The target is competence protein ComEA from Oceanospirillales, possibly a single domain of it.

Target sequence: MSSLKSLGAAILLSTLAVSAHAGESNRLNINQASATEIDKTLVFVSEDTARSIVEYRDQHGKFNSIHELAKVKGVSKRLARYNRSRISFE

Starting binder sequence: QSVADFTDEEIEELLEDYRNLIEKNRSKMSEFEYEFFKEAYEDLKRALERRQAGEEEEEEEEEEGYTLEDLIREILYLKKILEKLANQ

The two are predicted to dock like this:
């Protein structure tokens, strides 16, 4: 798993460019996902932001909505909105 | 350098560099990606304009939950993505 992070930008742009990938994607359960899974699955989310999501969840409990996710440091409303289709809360 | 220490001039320079990288990579972007990068640009530009107009001290933190400092950090991250893409 050592170098996938450095290729994230190219993978991210390819994923956004191809609707077929979005049709194949399973939604990421944000309440169970590790920081690594969040970083690999959500677009435009840095490693630091992915860790902040997990830390917030550990401290404040499960996310119930995109609004709650947008309260995490590094997660703007825009970032959460653009990833909405990749996220589940169940 | 802490992003809390960015001057207005430094933010303007960052915005200019970032915009140029968007345009340089335009052909490599879907419309979805382009809109995201442009929207992030506009968010930081608007936040800077609010600071220059004196609105920063009454900023509605709960409305956005996202400060000027947060926007600078985001643009720095997105800029790195665009720089890597430009080198391919």
């Amino acid at each position: 798993m050592s170098s996938l992070k450095s290729l994230g930008a190219a993978i991210l742009l390819s994923t956004l460019a191809v609707s077929a990938h979005a049709g194949e994607s399973n939604r990421l359960n944000i309440n169970q996902a590790s920081a690594t899974e969040i970083d690999k699955t959500l677009v435009f989310v840095s490693e630091d932001t992915a860790r902040s999501i997990v830390e917030y969840r550990d401290q404040h409990g499960k996310f119930n909505s995109i609004h709650e996710l947008a309260k995490v440091k590094g997660v703007s409303k825009r970032l959460a909105r653009y990833n909405r289709s990749r996220i589940s809360f169940e | 350098q802490s992003v809390a220490d960015f001057t207005d001039e430094e933010i303007e320079e960052l915005l200019e560099d970032y915009r140029n990288l968007i345009e340089k990579n335009r052909s490599k972007m879907s419309e979805f990606e382009y809109e995201f990068f442009k929207e992030a640009y506009e968010d930081l530009k608007r936040a800077l304009e609010r600071r220059q107009a004196g609105e920063e001290e009454e900023e509605e933190e709960e409305e956005e939950g996202y400060t000027l400092e947060d926007l600078i950090r985001e643009i720095l991250y997105l800029k790195k993505i665009l720089e890597k893409l430009a080198n391919q």

All structures and effects on binding here are a prediction model's presumably sensible estimates, and none has been measured.

What happens when the starting binder takes A40M, G65D and Y77F together?

Result: The predicted effect is strongly negative, and no reliable pose emerges. Binder Tyr77, in helix 3, originally lies against target Phe44, Val45 and Ser46 and hydrogen-bonds to the Val45 backbone. Removing its hydroxyl may matter, but that cannot be separated from enlarging Ala40 or adding charge at loop residue Gly65.

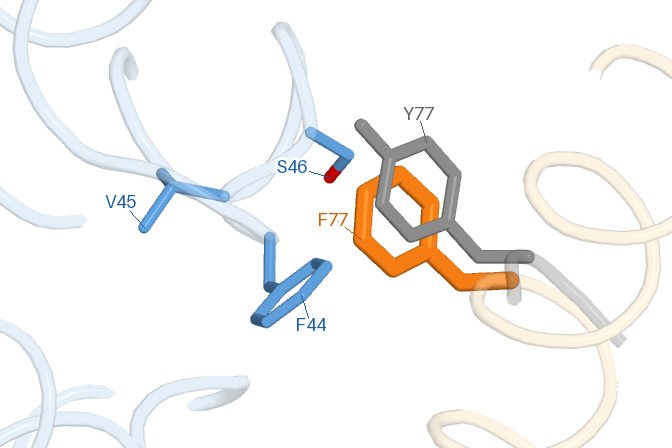
Y77F is shown with the old side chain in gray, the new one in orange, and target Phe44, Val45 and Ser46 in blue. Only one of the repeated predictions is pictured each time, with dashes for its possible hydrogen bonds; the description keeps to bonds found in a majority of the models.

How does E39F, in helix 2, fare?

Result: It is computed to be highly unfavorable, leaving the binder's placement uncertain. Binder Glu39 rests on target Arg78, forms a salt bridge with Arg81 and hydrogen-bonds to Tyr82. Phenylalanine can make neither polar interaction, which probably explains the loss.

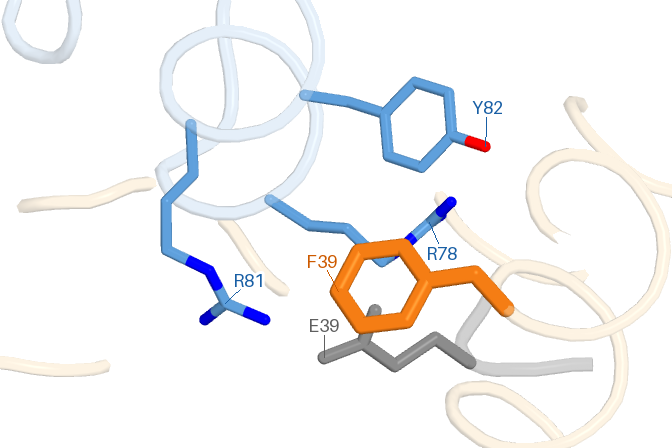
E39F is shown with target Arg78, Arg81 and Tyr82.

What does the loop substitution S30A do?

Result: The predicted effect is neutral, so the starting design stays. Binder Ser30 only grazes target Leu16, and alanine finds no lasting partner. The pose shifts, but the hydroxyl seems to contribute little.

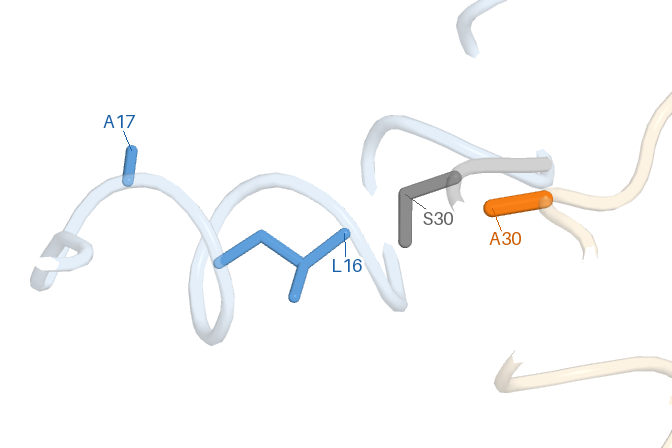
S30A appears with target Leu16 and Ala17.

What comes of combining A40D, Y66N and E74W?

Result: This round is computed to be very unfavorable, with no dependable pose. It removes binder Tyr66's ring from target Gly74 and Ser76, eliminates binder Glu74's salt bridge to target Arg78, and puts a charge at position 40 beside that arginine. Any of these could be responsible.

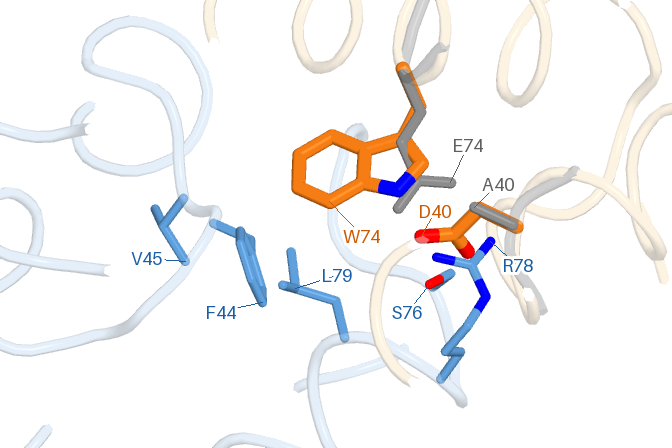
E74W and A40D are laid onto the earlier pose near target Phe44, Ser76 and Arg78.

And F32Y with E64Q and E74L?

Result: The predicted effect is sharply negative, and the binder cannot be placed with confidence. Beforehand, binder Phe32 leans on target Tyr82, and binder Glu64 brushes target Lys77. The Glu74 salt bridge is again removed, making it a suspect, though it is not tested alone.

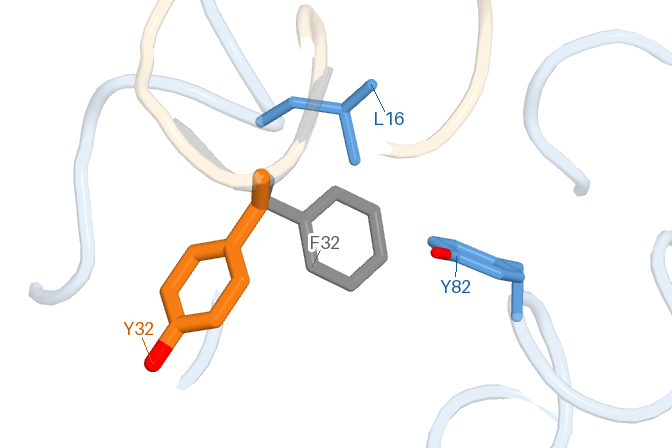
F32Y is laid onto the earlier pose with target Leu16 and Tyr82.

What follows from F32P, in helix 2?

Result: The substitution is computed to be favorable and is carried forward. Proline keeps only a trace of phenylalanine's contact with target Tyr82. Binder Ile81 gains contact with target Phe44, while binder Glu33 leaves target Leu16 and binder Glu39 loses its hydrogen bond to Tyr82. Proline often suits the beginning of a helix, so the benefit may come from backbone shape as well as the new nonpolar contact.

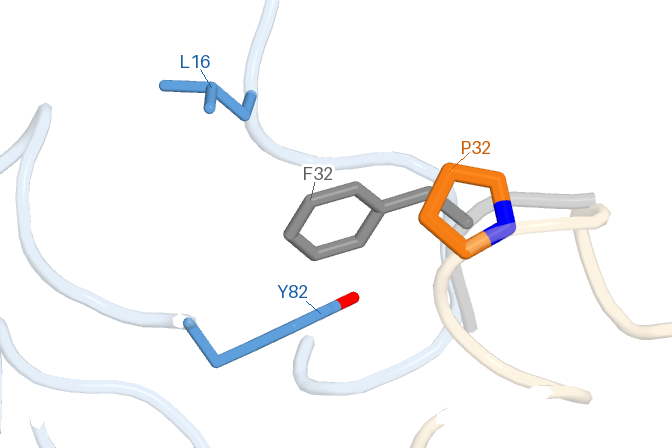
F32P is drawn with target Leu16 and Tyr82.

With Pro32 in place, how do F37G, E74L and I81M perform?

Result: Their predicted effect is strongly negative. Binder Phe37 had nestled against target Phe44, which glycine hardly reaches. Binder Leu74 touches target Arg78 but cannot pair with its charge, and binder Met81 spans target Phe44 and Ser46. The pose shifts, taking binder Tyr66 off target Gly74 and Ser76. The missing ring and salt bridge are both plausible causes.

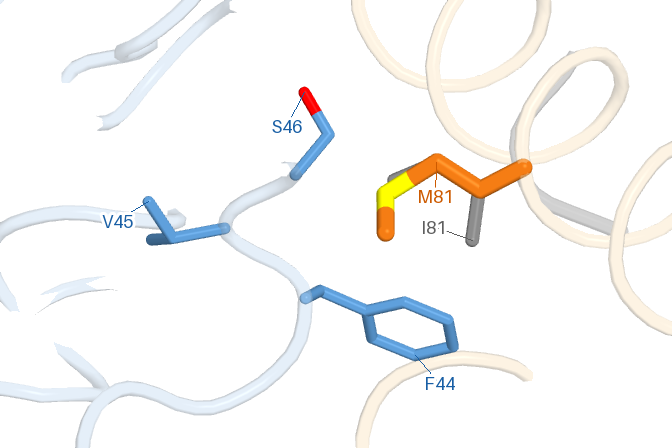
I81M is shown with target Phe44, Val45 and Ser46, the old binder laid onto the new pose.

What about F36S, D70N and L85V?

Result: The set is computed to be highly unfavorable and yields no trustworthy pose. Binder Phe36 sits among target Phe44, Arg78, Leu79 and Tyr82, a space that small, polar serine is unlikely to fill. Binder Asp70 only skims target Lys73 and binder Leu85 has no regular partner, so F36S is the likeliest cause, although it is not isolated.

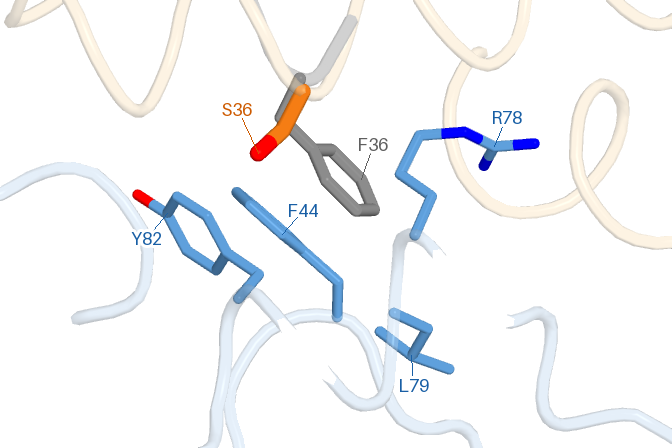
F36S is laid onto the earlier pose among target Phe44, Arg78, Leu79 and Tyr82.

How does helix 2 respond to A40W?

Result: The predicted effect is large and negative, with the binding arrangement left unresolved. In the best design so far, binder Ala40 lies directly against target Arg78, where there may be no room for tryptophan.

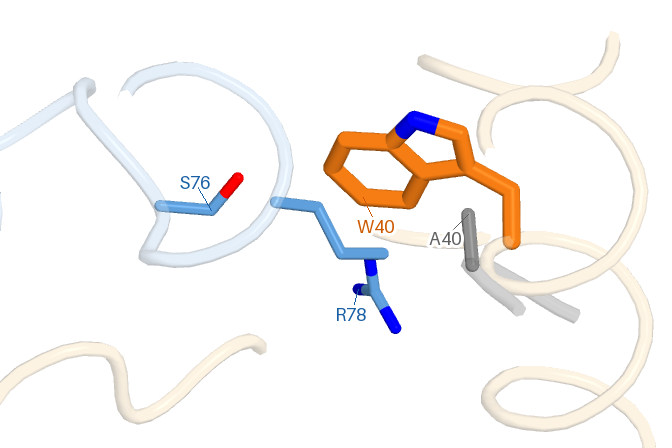
A40W appears with target Ser76 and Arg78.

What does E33L do in the same helix?

Result: It is computed to be very unfavorable. Binder Glu33 scarcely meets target Tyr82, whereas leucine settles against target Phe44. That looks like a reasonable nonpolar pairing, so the contacts do not explain the outcome.

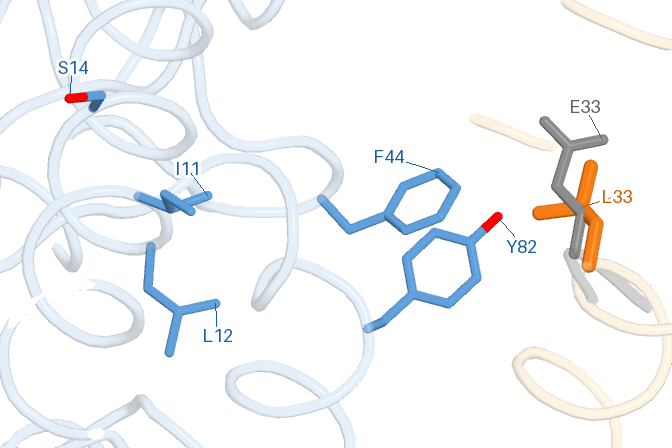
E33L is shown with target residues including Phe44 and Tyr82.

How does A40M fare by itself?

Result: Its predicted effect is strongly negative. Methionine still touches target Arg78, but the pose shifts. The arginine loses its salt bridge with binder Glu74, gains one with binder Glu39, and ends up near the like charge of binder Arg46. The longer side chain seems to upset the surrounding charge pairing.

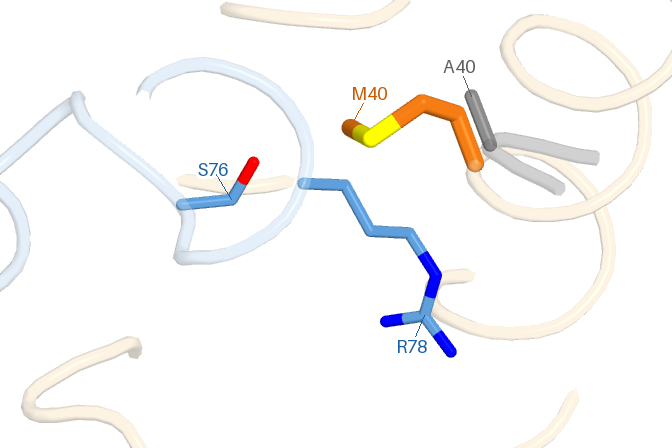
A40M is drawn with target Ser76 and Arg78.

What happens with E33A?

Result: The predicted effect is positive, and Ala33 joins Pro32 in the best design so far. It contacts target Phe44, and its backbone hydrogen-bonds to target Tyr82. In the shifted pose, binder Glu39 forms a salt bridge with target Arg78, while binder Tyr77 comes off Phe44. Binder Tyr66 moves from target Gly74 and Ser76 to Lys77 and hydrogen-bonds to the Arg78 backbone. Since leucine also reaches Phe44, the gain may lie in this wider rearrangement.

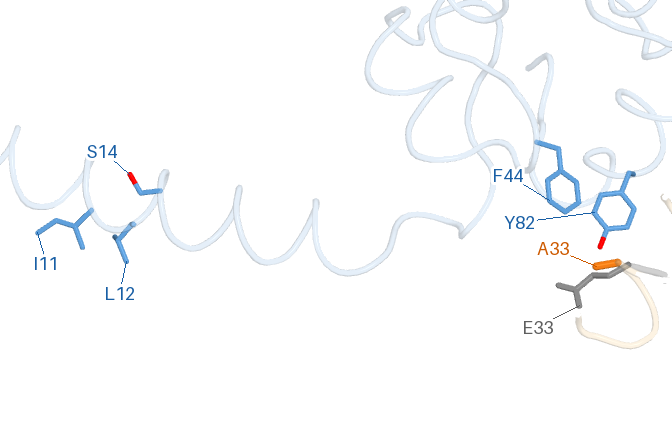
E33A appears with target residues including Phe44 and Tyr82.

What do A33Q, E61H and D70Q do to that design?

Result: The trio is computed to be favorable, and all three are kept. Binder Gln33 stays on target Phe44 but lacks alanine's backbone hydrogen bond, while the backbone of binder Gly65 gains one to target Lys77. Positions 61 and 70 have no persistent target contact before or after. No single substitution can be given the credit.

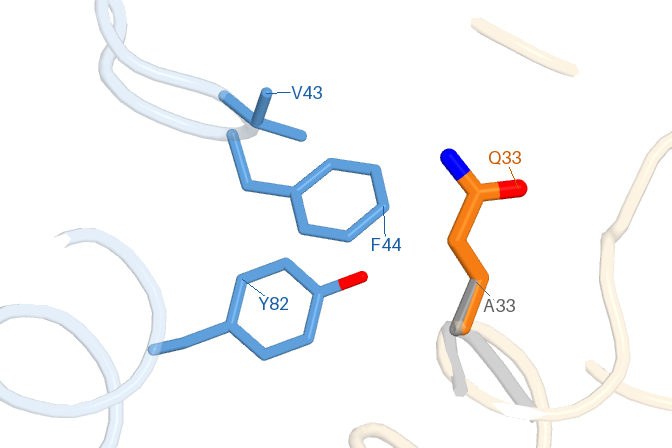
A33Q is shown with target Val43, Phe44 and Tyr82.

How does the loop substitution Y66Q turn out?

Result: The predicted effect is sharply negative. Binder Tyr66 lies along target Lys77 and Arg78 and bonds to the latter's backbone, whereas glutamine rests on target Ser76 in an altered pose. Binder Glu39's salt bridge, Gly65's hydrogen bond and Gln33's contact with target Phe44 also go, suggesting that tyrosine helps hold the binder in position.

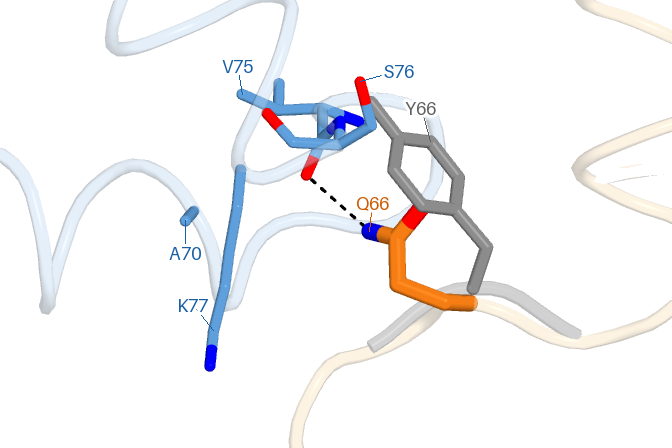
Y66Q is drawn with target Ser76 and Lys77, the old binder laid onto the new pose.

What is the outcome of F36Y, E64Q and K84R together?

Result: This round is computed to be unfavorable. Binder Tyr36 keeps phenylalanine's neighbors, Gln64 loses a faint contact with target Lys77, and position 84 has no stable partner either way. The pose moves, returning binder Tyr77 to target Phe44 and Val45 but costing the same Gln33, Glu39 and Gly65 interactions as in the previous round. Each substitution's share is unclear.

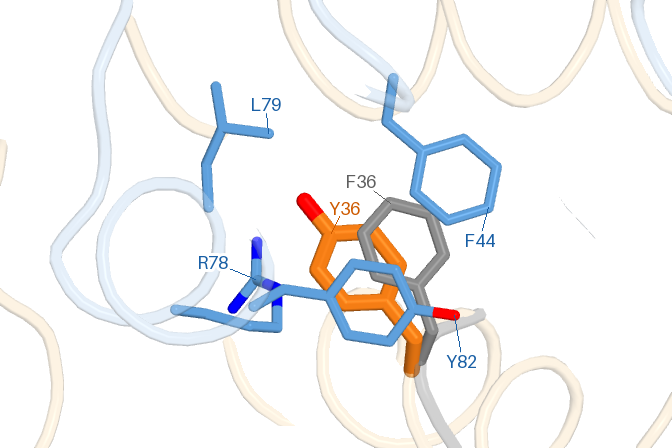
F36Y appears with target Phe44, Arg78, Leu79 and Tyr82, the old binder laid onto the new pose.

What does an acidic side chain do in A40E?

Result: The predicted effect is strongly negative, and no convincing pose is found. Glutamate might seem a natural partner for target Arg78, but binder Ala40 already touches that residue, and the spot probably cannot house a longer, charged group.

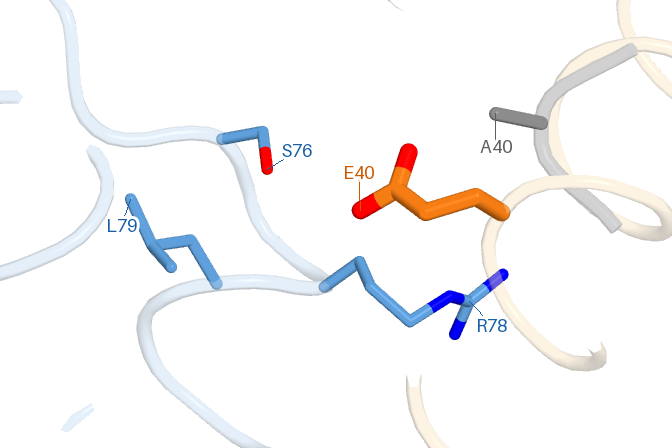
A40E is shown with target Ser76, Arg78 and Leu79.

And what of A40S?

Result: It is computed to be highly unfavorable. Serine remains against target Arg78, yet the pose changes. Binder Gln33 trades target Phe44 for the Leu16 backbone, and binder Glu39's salt bridge and Gly65's hydrogen bond disappear. Serine is little larger than alanine, so polarity may matter here along with size.

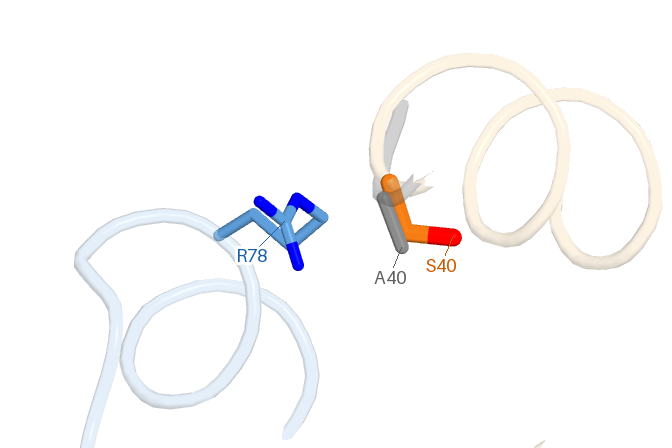
A40S is drawn with target Arg78, the old binder laid onto the new pose.

How does A40D behave alone?

Result: A large negative effect is predicted, with the binder's position left in doubt. Aspartate is shorter than glutamate but still puts a carboxylate where alanine's methyl meets target Arg78. This fits the inference that the site prefers something both small and nonpolar.

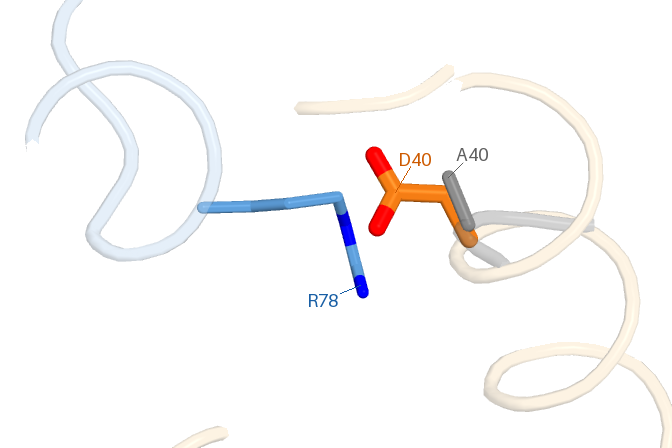
A40D is laid onto the earlier pose beside target Arg78.

What does F36Y do on its own?

Result: The substitution is computed to be very unfavorable. The ring still meets target Phe44, Arg78, Leu79 and Tyr82, and binder Tyr66 and Tyr77 gain contacts. However, Arg78 loses its salt bridge with binder Glu39 and its contact with binder Ala40, and binder Gln33 leaves Phe44. The added hydroxyl probably fits poorly in this largely nonpolar site.

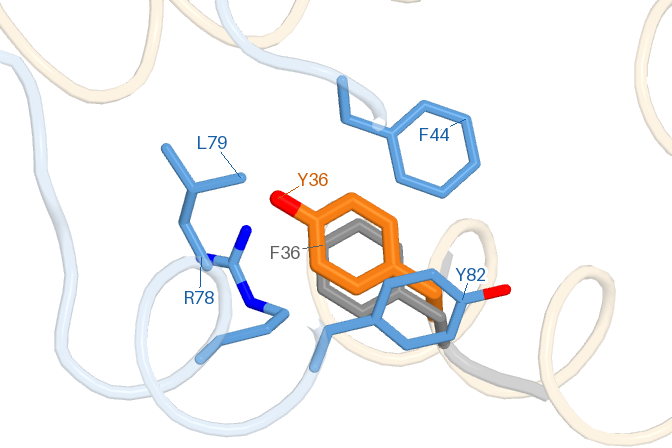
F36Y is shown among target Phe44, Arg78, Leu79 and Tyr82.

Which design is best overall?

It carries F32P, E33Q, E61H and D70Q. Their combined predicted effect relative to the start is strongly positive, and the interface is modelled with confidence.

Final binder sequence: QSVADFTDEEIEELLEDYRNLIEKNRSKMSEPQYEFFKEAYEDLKRALERRQAGEEEEEEHEEEGYTLEQLIREILYLKKILEKLANQ

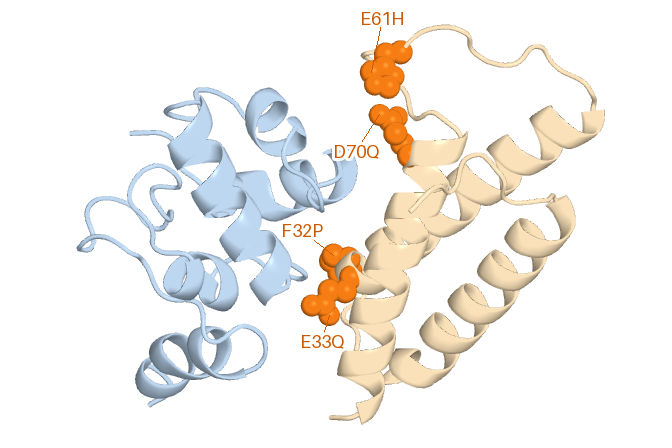
The final complex is shown with the target in pale blue, the binder in pale orange, and side chains that differ from the start as orange spheres.

What does this target want from a binder?

The predictions favor nonpolar cover for target Phe44, Leu79 and Tyr82. Binder Phe36 reaches all three, while Phe37, Ile81 and Gln33 gather around target Phe44. Binder Tyr77 adds a ring against target Ser46 and Leu79, with hydrogen bonds to Thr49 and the nearby target backbone. Proline is preferred to phenylalanine at binder position 32.

They also favor surrounding target Arg78 with the binder's acidic Glu39, Asp43 and Glu74, and keeping a small, nonpolar alanine at position 40. In the binder's loop, Tyr66 lies against target Lys77 and Arg78, while the backbones of binder Glu63 and Gly65 hydrogen-bond to that lysine.

The binder changes they disfavor are larger or polar residues at 40, tyrosine at 36, leucine at 33, phenylalanine at 39 and glutamine at 66. Serine at 36 and replacement of Phe37, Glu74 or Tyr77 also look risky, though that evidence comes only from combined substitutions.